Student: The target is a bacterial RNA-binding S4 domain-containing protein: MRDVEVVKVPVELYKILKFEGLVSSGAEAKAVIAEGQVKVNGEVEIQKRKKIIPNDIVEFGAEKLRIVLP

The starting design is an 82-residue minibinder: MVEEAKRLIEAIKNGAGKETMRRLLKVLKEIVKRYGDDPFFKPTLEEIYFGASLVKDKFPDDLKKEADEVLDVMDEYLGYDN

Predicted structure:
């Protein structure tokens, strides 16, 4: 698990996937979330605009990210 | 139109109901239609996007879906789909 610093919260879930390079585009981020491939705090999240706050944990594939402020 | 969207967003933050939410969606659609692809409008569209995305979490499910459709169009113009 690695920490991911975001400049400002809340941040939309799909943007985290794009900014961290886990998908090739924002559109792909939306698709993988809608398909149930992403977990937030251990639960599958299908809302692409789920608001993510500090200490939320995002999982996609082999990646496990903890969202933090600088 | 922009100032009306901002007032409606603030009203929803303060507990305004479903009719205000429907009015916001109507205003957002008009903003996108008239100004969505104007590069000089992009900072304003981004401000409105963020406010709308935040308050949509208060919407009932049918309006939430409609709000996401409008925000998806804004994503395209703002480059968030790239």
């Amino acid at each position: 698990m690695r920490d991911v610093e975001v400049v400002k919260v809340p941040v939309e879930l799909y943007k985290i996937l794009k900014f961290e390079g886990l998908v090739s585009s924002g559109a792909e981020a939306k698709a993988v979330i809608a398909e149930g491939q992403v977990k937030v705090n251990g639960e599958v999240e299908i809302q692409k605009r789920k608001k993510i706050i500090p200490n939320d944990i995002v999982e996609f594939g082999a990646e496990k990210l903890r969202i933090v402020l600088p | 139109m922009v100032e009306e969207a901002k007032r409606l967003i603030e009203a929803i933050k303060n507990g305004a109901g479903k009719e205000t939410m429907r009015r916001l969606l109507k205003v957002l659609k008009e903003i996108v239609k008239r100004y969505g692809d104007d590069p000089f409008f992009k900072p304003t569209l981004e401000e409105i996007y963020f406010g709308a995305s935040l308050v949509k979490d208060k919407f009932p499910d049918d309006l939430k879906k409609e709000a996401d459709e409008v925000l998806d169009v804004m994503d395209e113009y703002l480059g968030y789909d790239n």

Where do they meet?

Tutor: At a positively charged patch of the target's helices and loops. Every structure and outcome here is a computed prediction, not a laboratory measurement.

From binder helix 4, Asp68, Asp72 and Asp75 form salt bridges with target Arg49, while Leu71 lies against it. From helix 3, Tyr49 and Ser53 hydrogen-bond to target Glu12, and Asp57 pairs with target Lys51. The binder's tail loop reaches target Tyr14, Lys15, Gly26, Ala27 and Lys30. We compare each design with the best so far, the working design.

Student: My colleague thinks p.Phe50Tyr + p.Leu71Asn binds more poorly than the start. Is that true?

Tutor: Yes, predicted binding is far weaker. Binder Phe50 rests against target Lys8, and Leu71 meets target Arg49 through both packing and a backbone hydrogen bond. Small, polar asparagine may pack poorly there, but the variant has no reliable pose to inspect. We keep the start.

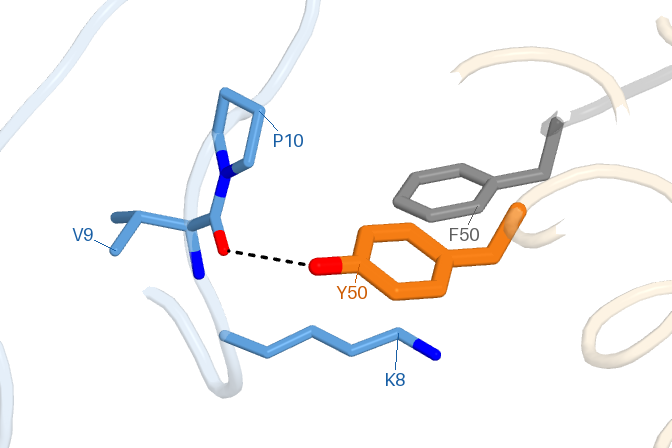
The p.Phe50Tyr mutation, with the old side chain gray, the new one orange, and target Lys8, Val9 and Pro10 blue. The close-ups each come from a single predicted structure, whose polar contacts are dashed; the discussion ignores those that don't recur across predictions.

Student: Should p.Phe50Tyr + p.Ser53Trp be avoided?

Tutor: No, it boosts predicted binding and becomes the working design. Binder Tyr50 still touches target Lys8 and adds a hydrogen bond to the backbone of Pro10. Trp53 trades serine's hydrogen bonds for packing across target Pro10, Val11, Glu12, Arg49 and Lys51, plus a hydrogen bond to Arg49's backbone. Its broad ring plausibly covers surface that serine cannot, though the mutations share the credit. Elsewhere, binder Leu54 and Gly79 gain contacts, while Lys56 and Asn82 lose theirs.

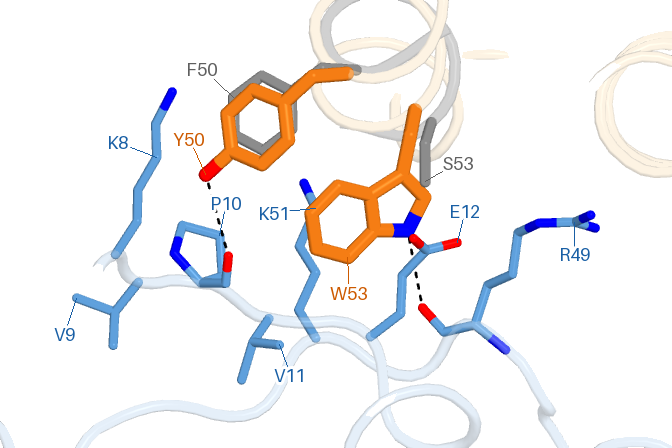
The p.Phe50Tyr + p.Ser53Trp mutations beside target Lys8 through Glu12, Arg49 and Lys51.

Student: Would p.Asp72Pro + p.Tyr80Phe bind less well than the working design?

Tutor: Yes, much less well in the prediction, which cannot place it with confidence. Proline removes the charge that pairs with target Lys30, Lys48 and Arg49, and may distort helix 4. Phenylalanine keeps the ring that lies against target Tyr14 and Lys15, but its effect is not isolated.

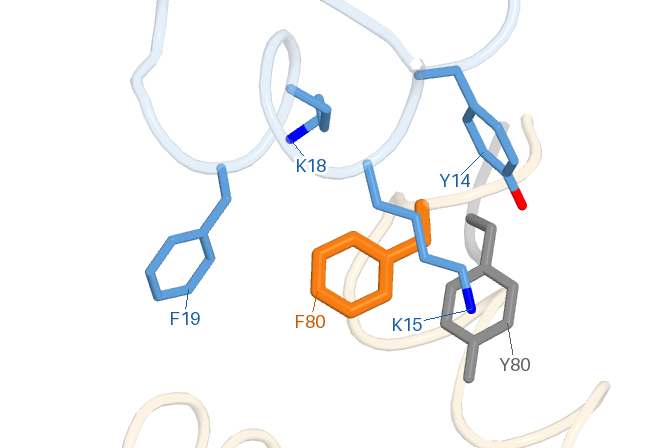
The p.Tyr80Phe mutation near target Tyr14, Lys15, Lys18 and Phe19.

Student: Does p.Tyr49Leu + p.Asp57Pro make the association less stable?

Tutor: Yes, the modelled association is far less stable, with no dependable pose. Leucine cannot make tyrosine's hydrogen bonds to target Glu12, Tyr14 and Arg49. Proline cannot form the salt bridge to target Lys51 and, lacking a backbone amide hydrogen, may unsettle helix 3.

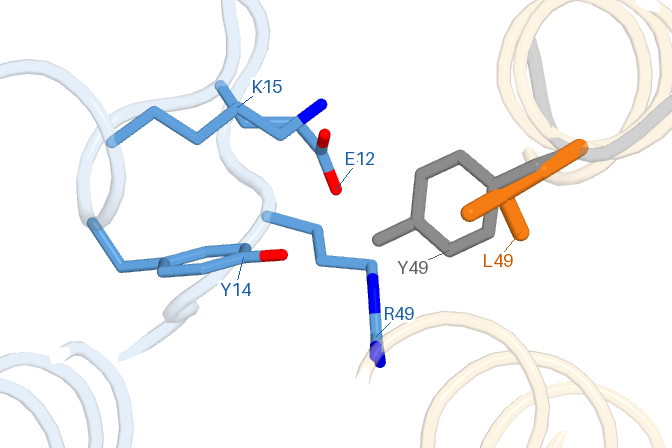
The p.Tyr49Leu mutation overlaid on the earlier pose, with target Glu12, Tyr14, Lys15 and Arg49.

Student: A colleague expects poorer binding from p.Trp53Glu + p.Asp81His. Do you agree?

Tutor: Yes, predicted binding falls sharply, and the new contacts are uncertain. Glutamate replaces the broad ring with a negative charge that target Glu12 may repel. In the tail, histidine gives up the charge that pairs with target Lys30.

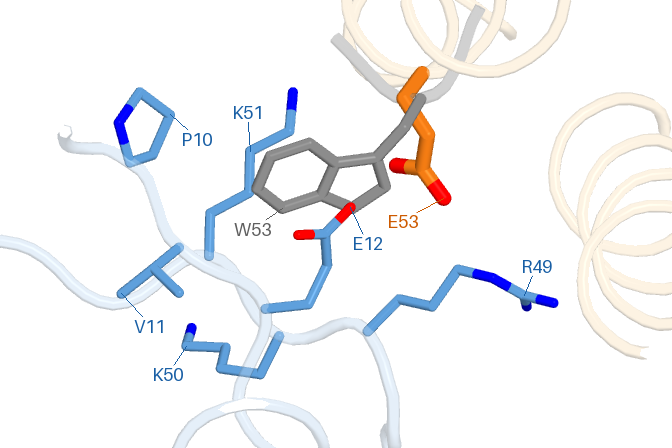
The p.Trp53Glu mutation among target Pro10 through Glu12 and Arg49 through Lys51.

Student: Should I avoid p.Asp72Pro + p.Asp75Lys?

Tutor: Yes, computed binding drops steeply, and no clear pose emerges. Both binder aspartates pair with target Lys30 and Arg49, and Asp75 also hydrogen-bonds to target Tyr14. Removing two acids and adding a positive charge probably turns attraction into repulsion, perhaps with helix strain from proline.

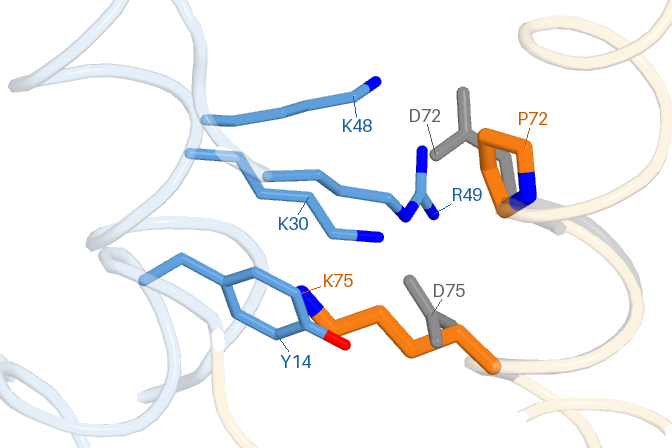
The p.Asp72Pro + p.Asp75Lys mutations on the earlier pose, with target Tyr14, Lys30, Lys48 and Arg49.

Student: Would p.Tyr50Ser + p.Tyr80Phe bind less well?

Tutor: Yes, it is predicted to bind far less well, in no settled position. Serine is probably too short to reach target Lys8 and the Pro10 backbone as tyrosine does. Binder Phe80 again comes with a partner, so the cost of its missing hydroxyl remains unknown.

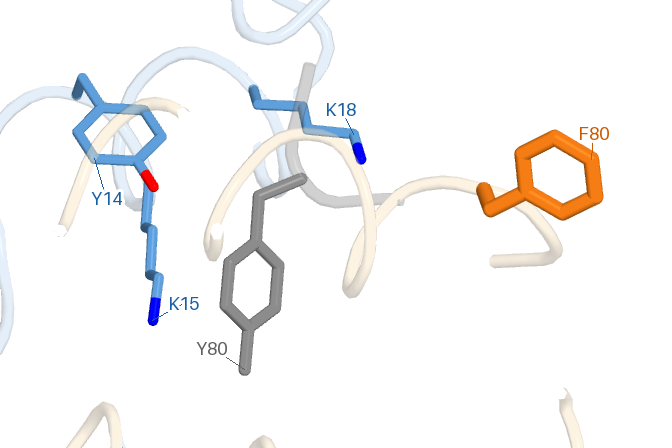
The p.Tyr80Phe mutation on the earlier pose, with target Tyr14, Lys15 and Lys18.

Student: Does p.Tyr80Glu + p.Asp81Gln destabilize the association?

Tutor: Yes, greatly, according to the prediction, which leaves the pose unresolved. Binder Tyr80 leans on target Tyr14 and Lys15, while Asp81 bonds backbone to backbone with target Gly26 and Ala27 and pairs with Lys30. Shifting the acid one place along may sacrifice both the packing and the salt bridge.

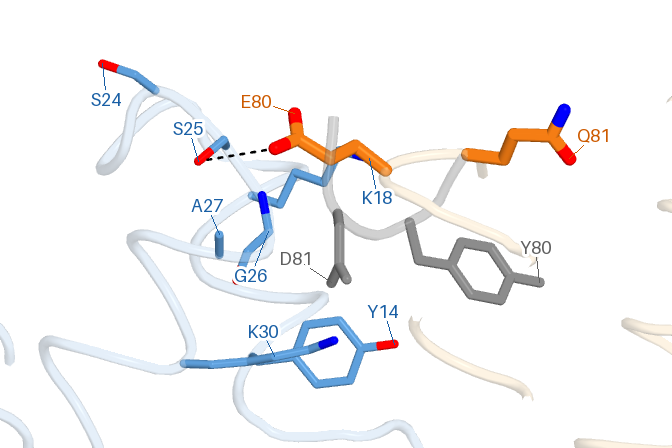
The p.Tyr80Glu + p.Asp81Gln mutations near target Tyr14, Lys18, Ser24 through Ala27, and Lys30.

Student: Is it true, as my colleague suspects, that p.Asp68Tyr + p.Gly79Trp binds more poorly?

Tutor: Yes, expected binding is much poorer, with no trustworthy arrangement. Tyrosine cannot replace binder Asp68's salt bridge to target Arg49. Binder Gly79 hydrogen-bonds to target Lys18 through its backbone, and bulky tryptophan may hinder the loop shape that allows this.

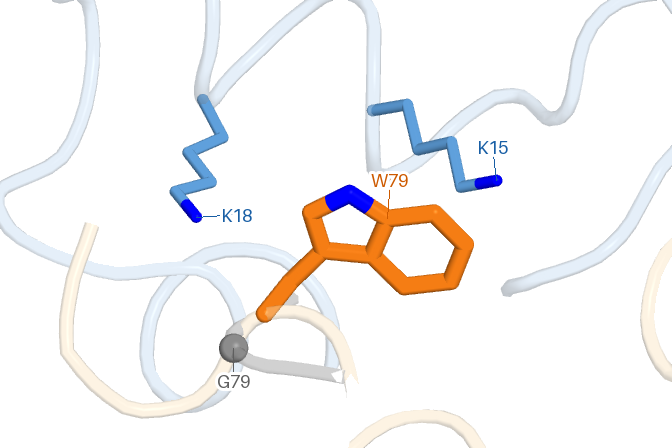
The p.Gly79Trp mutation on the earlier pose, with target Lys15 and Lys18.

Student: Is p.Leu54Ile + p.Asp72Glu one to avoid?

Tutor: Yes, predicted binding drops heavily, leaving the pose in doubt. Binder Leu54 touches target Pro10, and its backbone bonds to target Lys51. Isoleucine branches closer to the backbone, while glutamate keeps the charge facing target Lys30, Lys48 and Arg49 but reaches farther. Both changes are conservative, so exact geometry may matter.

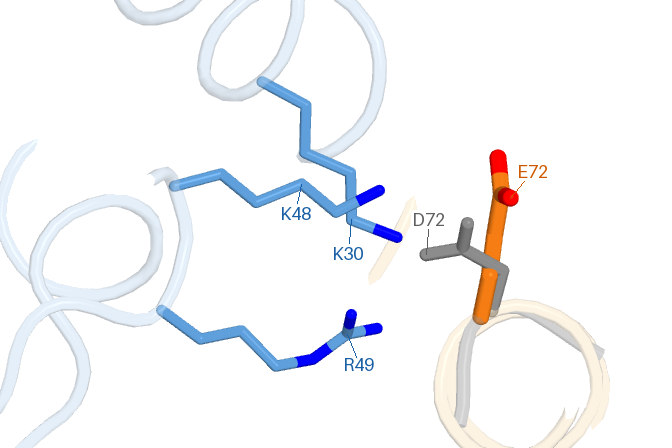
The p.Asp72Glu mutation on the earlier pose, with target Lys30, Lys48 and Arg49.

Student: Would p.Asp72Leu + p.Gly79Ser hold the target less well?

Tutor: Yes, far less well as modelled, and its contacts cannot be assigned. Leucine suits a helix but offers no charge to target Lys30, Lys48 and Arg49, hinting that the earlier Pro72 designs suffer from more than helix strain. Serine may also restrict the binder's loop near target Lys18.

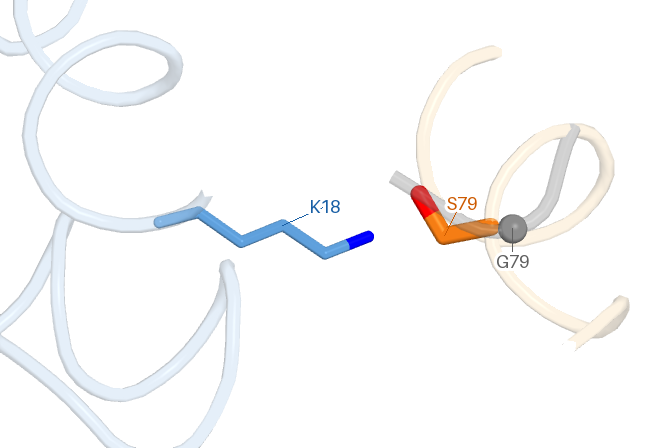
The p.Gly79Ser mutation on the earlier pose, with target Lys18.

Student: Does p.Tyr50Glu + p.Leu54Ile make the complex less stable?

Tutor: Yes, its predicted stability is much lower, without a convincing pose. Glutamate might attract target Lys8, but it removes the ring that lies there and the hydroxyl that bonds to Pro10's backbone. Binder Ile54 could disturb packing on the same proline.

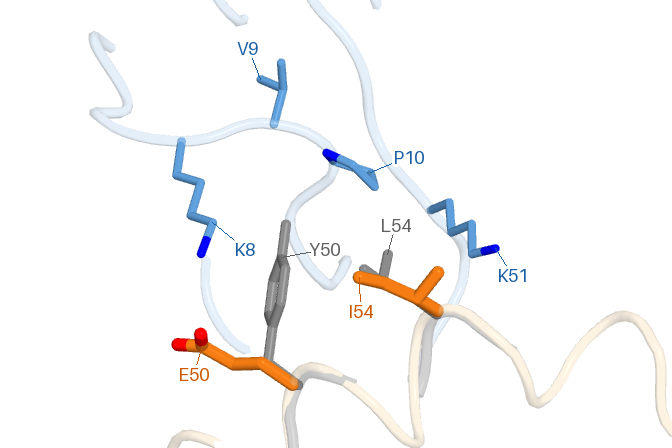
The p.Tyr50Glu + p.Leu54Ile mutations on the earlier pose, with target Lys8, Val9, Pro10 and Lys51.

Student: My colleague believes p.Leu71Val + p.Tyr80His weakens binding. What is your opinion?

Tutor: The prediction agrees, by a wide margin. Binder Val71 still touches target Arg49 but loses the backbone hydrogen bond, and His80 keeps no consistent contact. Binder Asp68 also lets go of Arg49, and Tyr49 loses its bond to target Tyr14. New contacts, including a salt bridge from binder Glu46 to target Lys15, apparently cannot compensate.

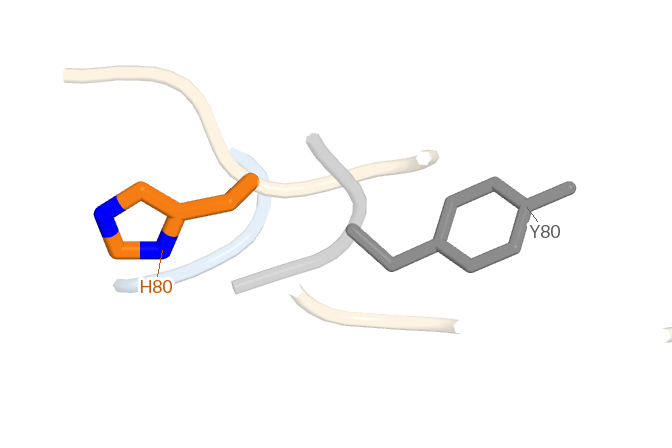
The p.Tyr80His mutation with the old binder overlaid on the new pose and no target residue close enough to draw.

Student: Should p.Tyr49Phe + p.Asp75Glu be avoided?

Tutor: Yes, computed binding is far weaker and the placement unreliable. Phenylalanine lacks the hydroxyl that bonds to target Glu12, Tyr14 and Arg49. Glutamate lengthens the acid that meets target Tyr14, Lys30 and Arg49. Both alter one polar network, which may not tolerate the combination.

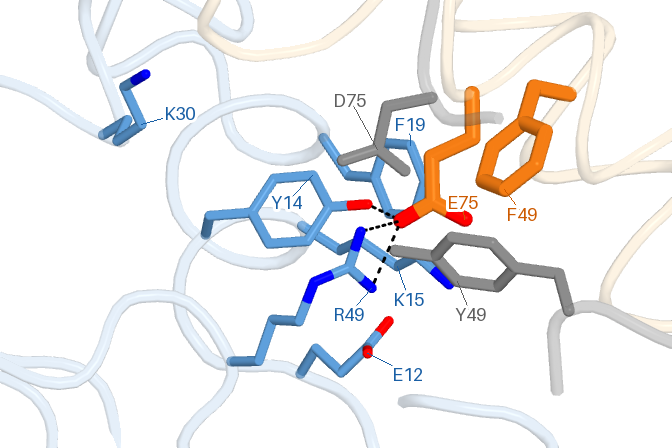
The p.Tyr49Phe + p.Asp75Glu mutations near target Glu12, Tyr14, Lys30 and Arg49.

Student: Would p.Tyr49Ile + p.Leu54Tyr bind less well?

Tutor: Yes, it is expected to bind much less well, and no firm pose appears. Isoleucine puts a purely nonpolar group near target Glu12 and Arg49, while tyrosine may crowd target Pro10 where leucine fits. Either could be responsible.

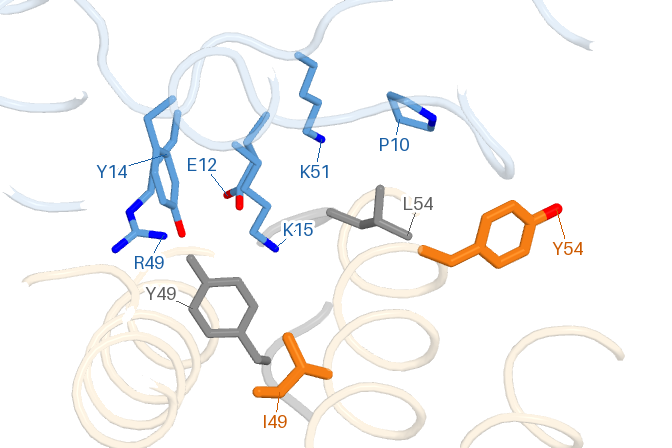
The p.Tyr49Ile + p.Leu54Tyr mutations near target Pro10, Glu12, Tyr14, Arg49 and Lys51.

Student: Does p.Asp57Met + p.Asp81Gly loosen the association?

Tutor: Yes, severely in the prediction, with the geometry left undefined. The binder loses the acids that pair with target Lys51 and Lys30. Glycine could still bond to the backbone of target Gly26 and Ala27, but may make the tail too mobile.

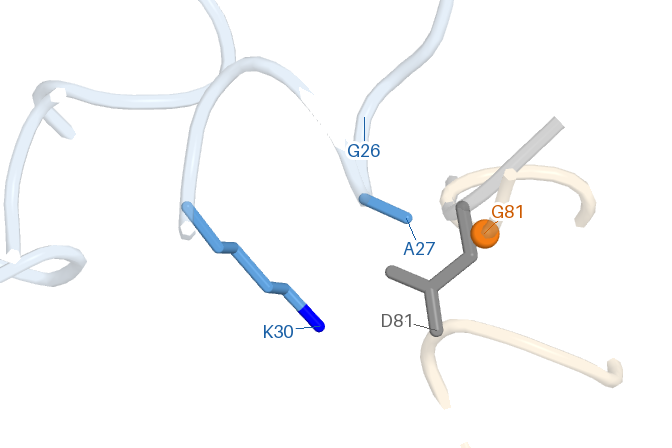
The p.Asp81Gly mutation on the earlier pose, with target Gly26, Ala27 and Lys30.

Student: My colleague says p.Leu54Glu + p.Tyr80Arg binds more poorly. Is that so?

Tutor: Yes, modelled binding is far poorer, with no credible pose. Both mutations put charges at packing positions. Glutamate probably suits target Pro10 less than leucine does, and arginine may be repelled by target Lys15 and Lys18.

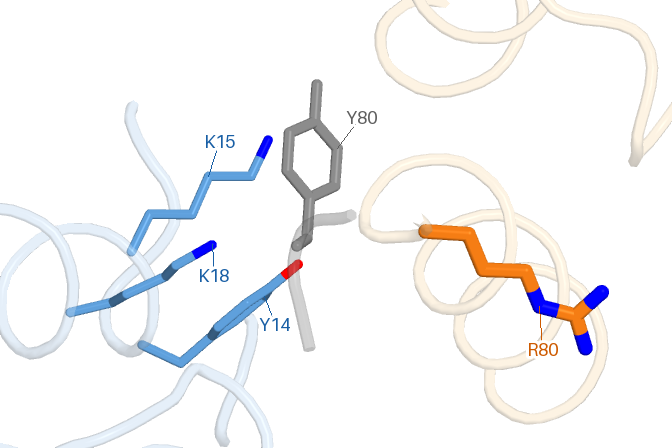
The p.Tyr80Arg mutation on the earlier pose, with target Tyr14, Lys15 and Lys18.

Student: Should I steer clear of p.Trp53Thr + p.Leu71Gln?

Tutor: Yes, predicted binding drops a long way. Binder Thr53 contacts only target Lys51, losing tryptophan's reach across Pro10, Val11, Glu12 and Arg49. Binder Tyr50 and Leu54 lose hydrogen bonds too. Gln71 keeps leucine's contacts with target Arg49, so the missing ring is the likelier cause, though it is not isolated.

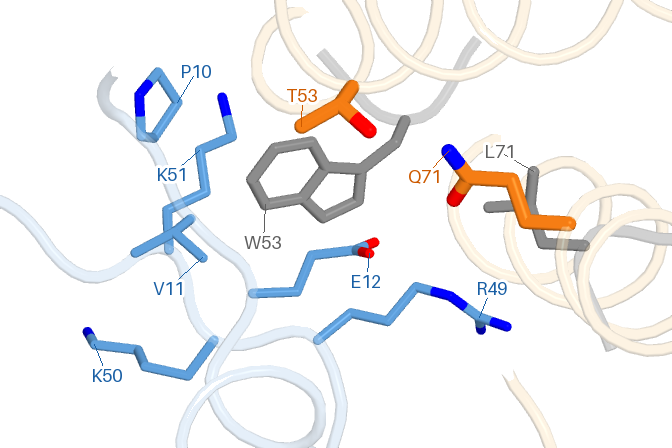
The p.Trp53Thr + p.Leu71Gln mutations beside target Pro10 through Glu12 and Arg49 through Lys51.

Student: Would p.Tyr49His + p.Tyr80Leu bind less well?

Tutor: No, it is predicted to bind better, and it becomes the working design. Binder His49 only grazes target Glu12, Lys15 and Arg49, without tyrosine's hydrogen bonds. Leu80 keeps the packing on target Lys15 but not the contacts with Tyr14 and Lys18. Binder Asn82 regains its backbone bond to target Gly26, while Asp68 and Gly79 lose backbone bonds. These contacts do not explain the gain, but they suggest that neither tyrosine is indispensable.

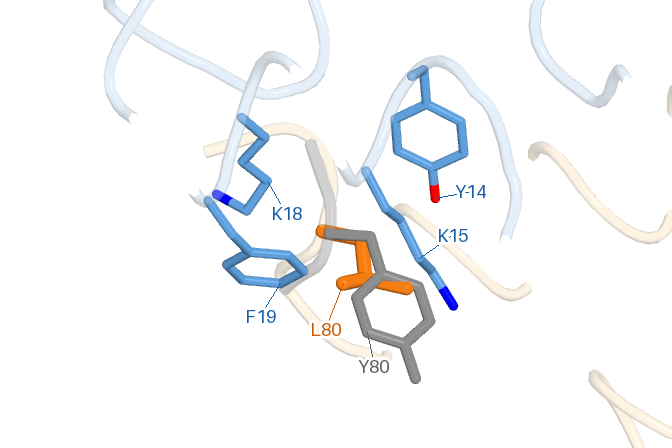
The p.Tyr80Leu mutation near target Tyr14, Lys15, Lys18 and Phe19.

Student: Which design is best overall?

Tutor: The one carrying p.Tyr49His + p.Phe50Tyr + p.Ser53Trp + p.Tyr80Leu. It is predicted to bind far better than the start, with a confidently modelled interface. Its sequence is: MVEEAKRLIEAIKNGAGKETMRRLLKVLKEIVKRYGDDPFFKPTLEEIHYGAWLVKDKFPDDLKKEADEVLDVMDEYLGLDN

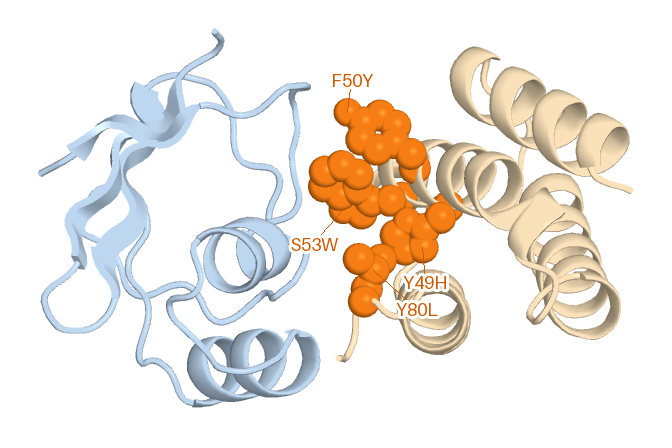
The whole final complex, with the target pale blue, the binder pale orange, and side chains that differ from the start as orange spheres.

Student: So what does this target want from a binder?

Tutor: The predictions favor aspartates facing its positive charges. Binder Asp68, Asp72 and Asp75 surround target Arg49, with Leu71 packed alongside. Asp72 also reaches target Lys48, Asp75 and Asp81 pair with target Lys30, and Asp57 with target Lys51.

On helix 3, they favor a broad aromatic Trp53 across the target's loops, Tyr50 bonding to the backbone of target Val9 and Pro10, and Leu54 against that proline. In the tail, they favor Leu80 against target Lys15, in combination with binder His49, and the backbone of Asp81 and Asn82 alongside target Gly26.

They disfavor designs that remove or lengthen the aspartates, put proline in the interface helices, shrink binder positions 50 or 53, or replace Leu54, Leu71 or Gly79. The same goes for a charge at position 80 or a purely nonpolar residue at 49. Because the mutations all come in pairs, each single-position preference remains an inference.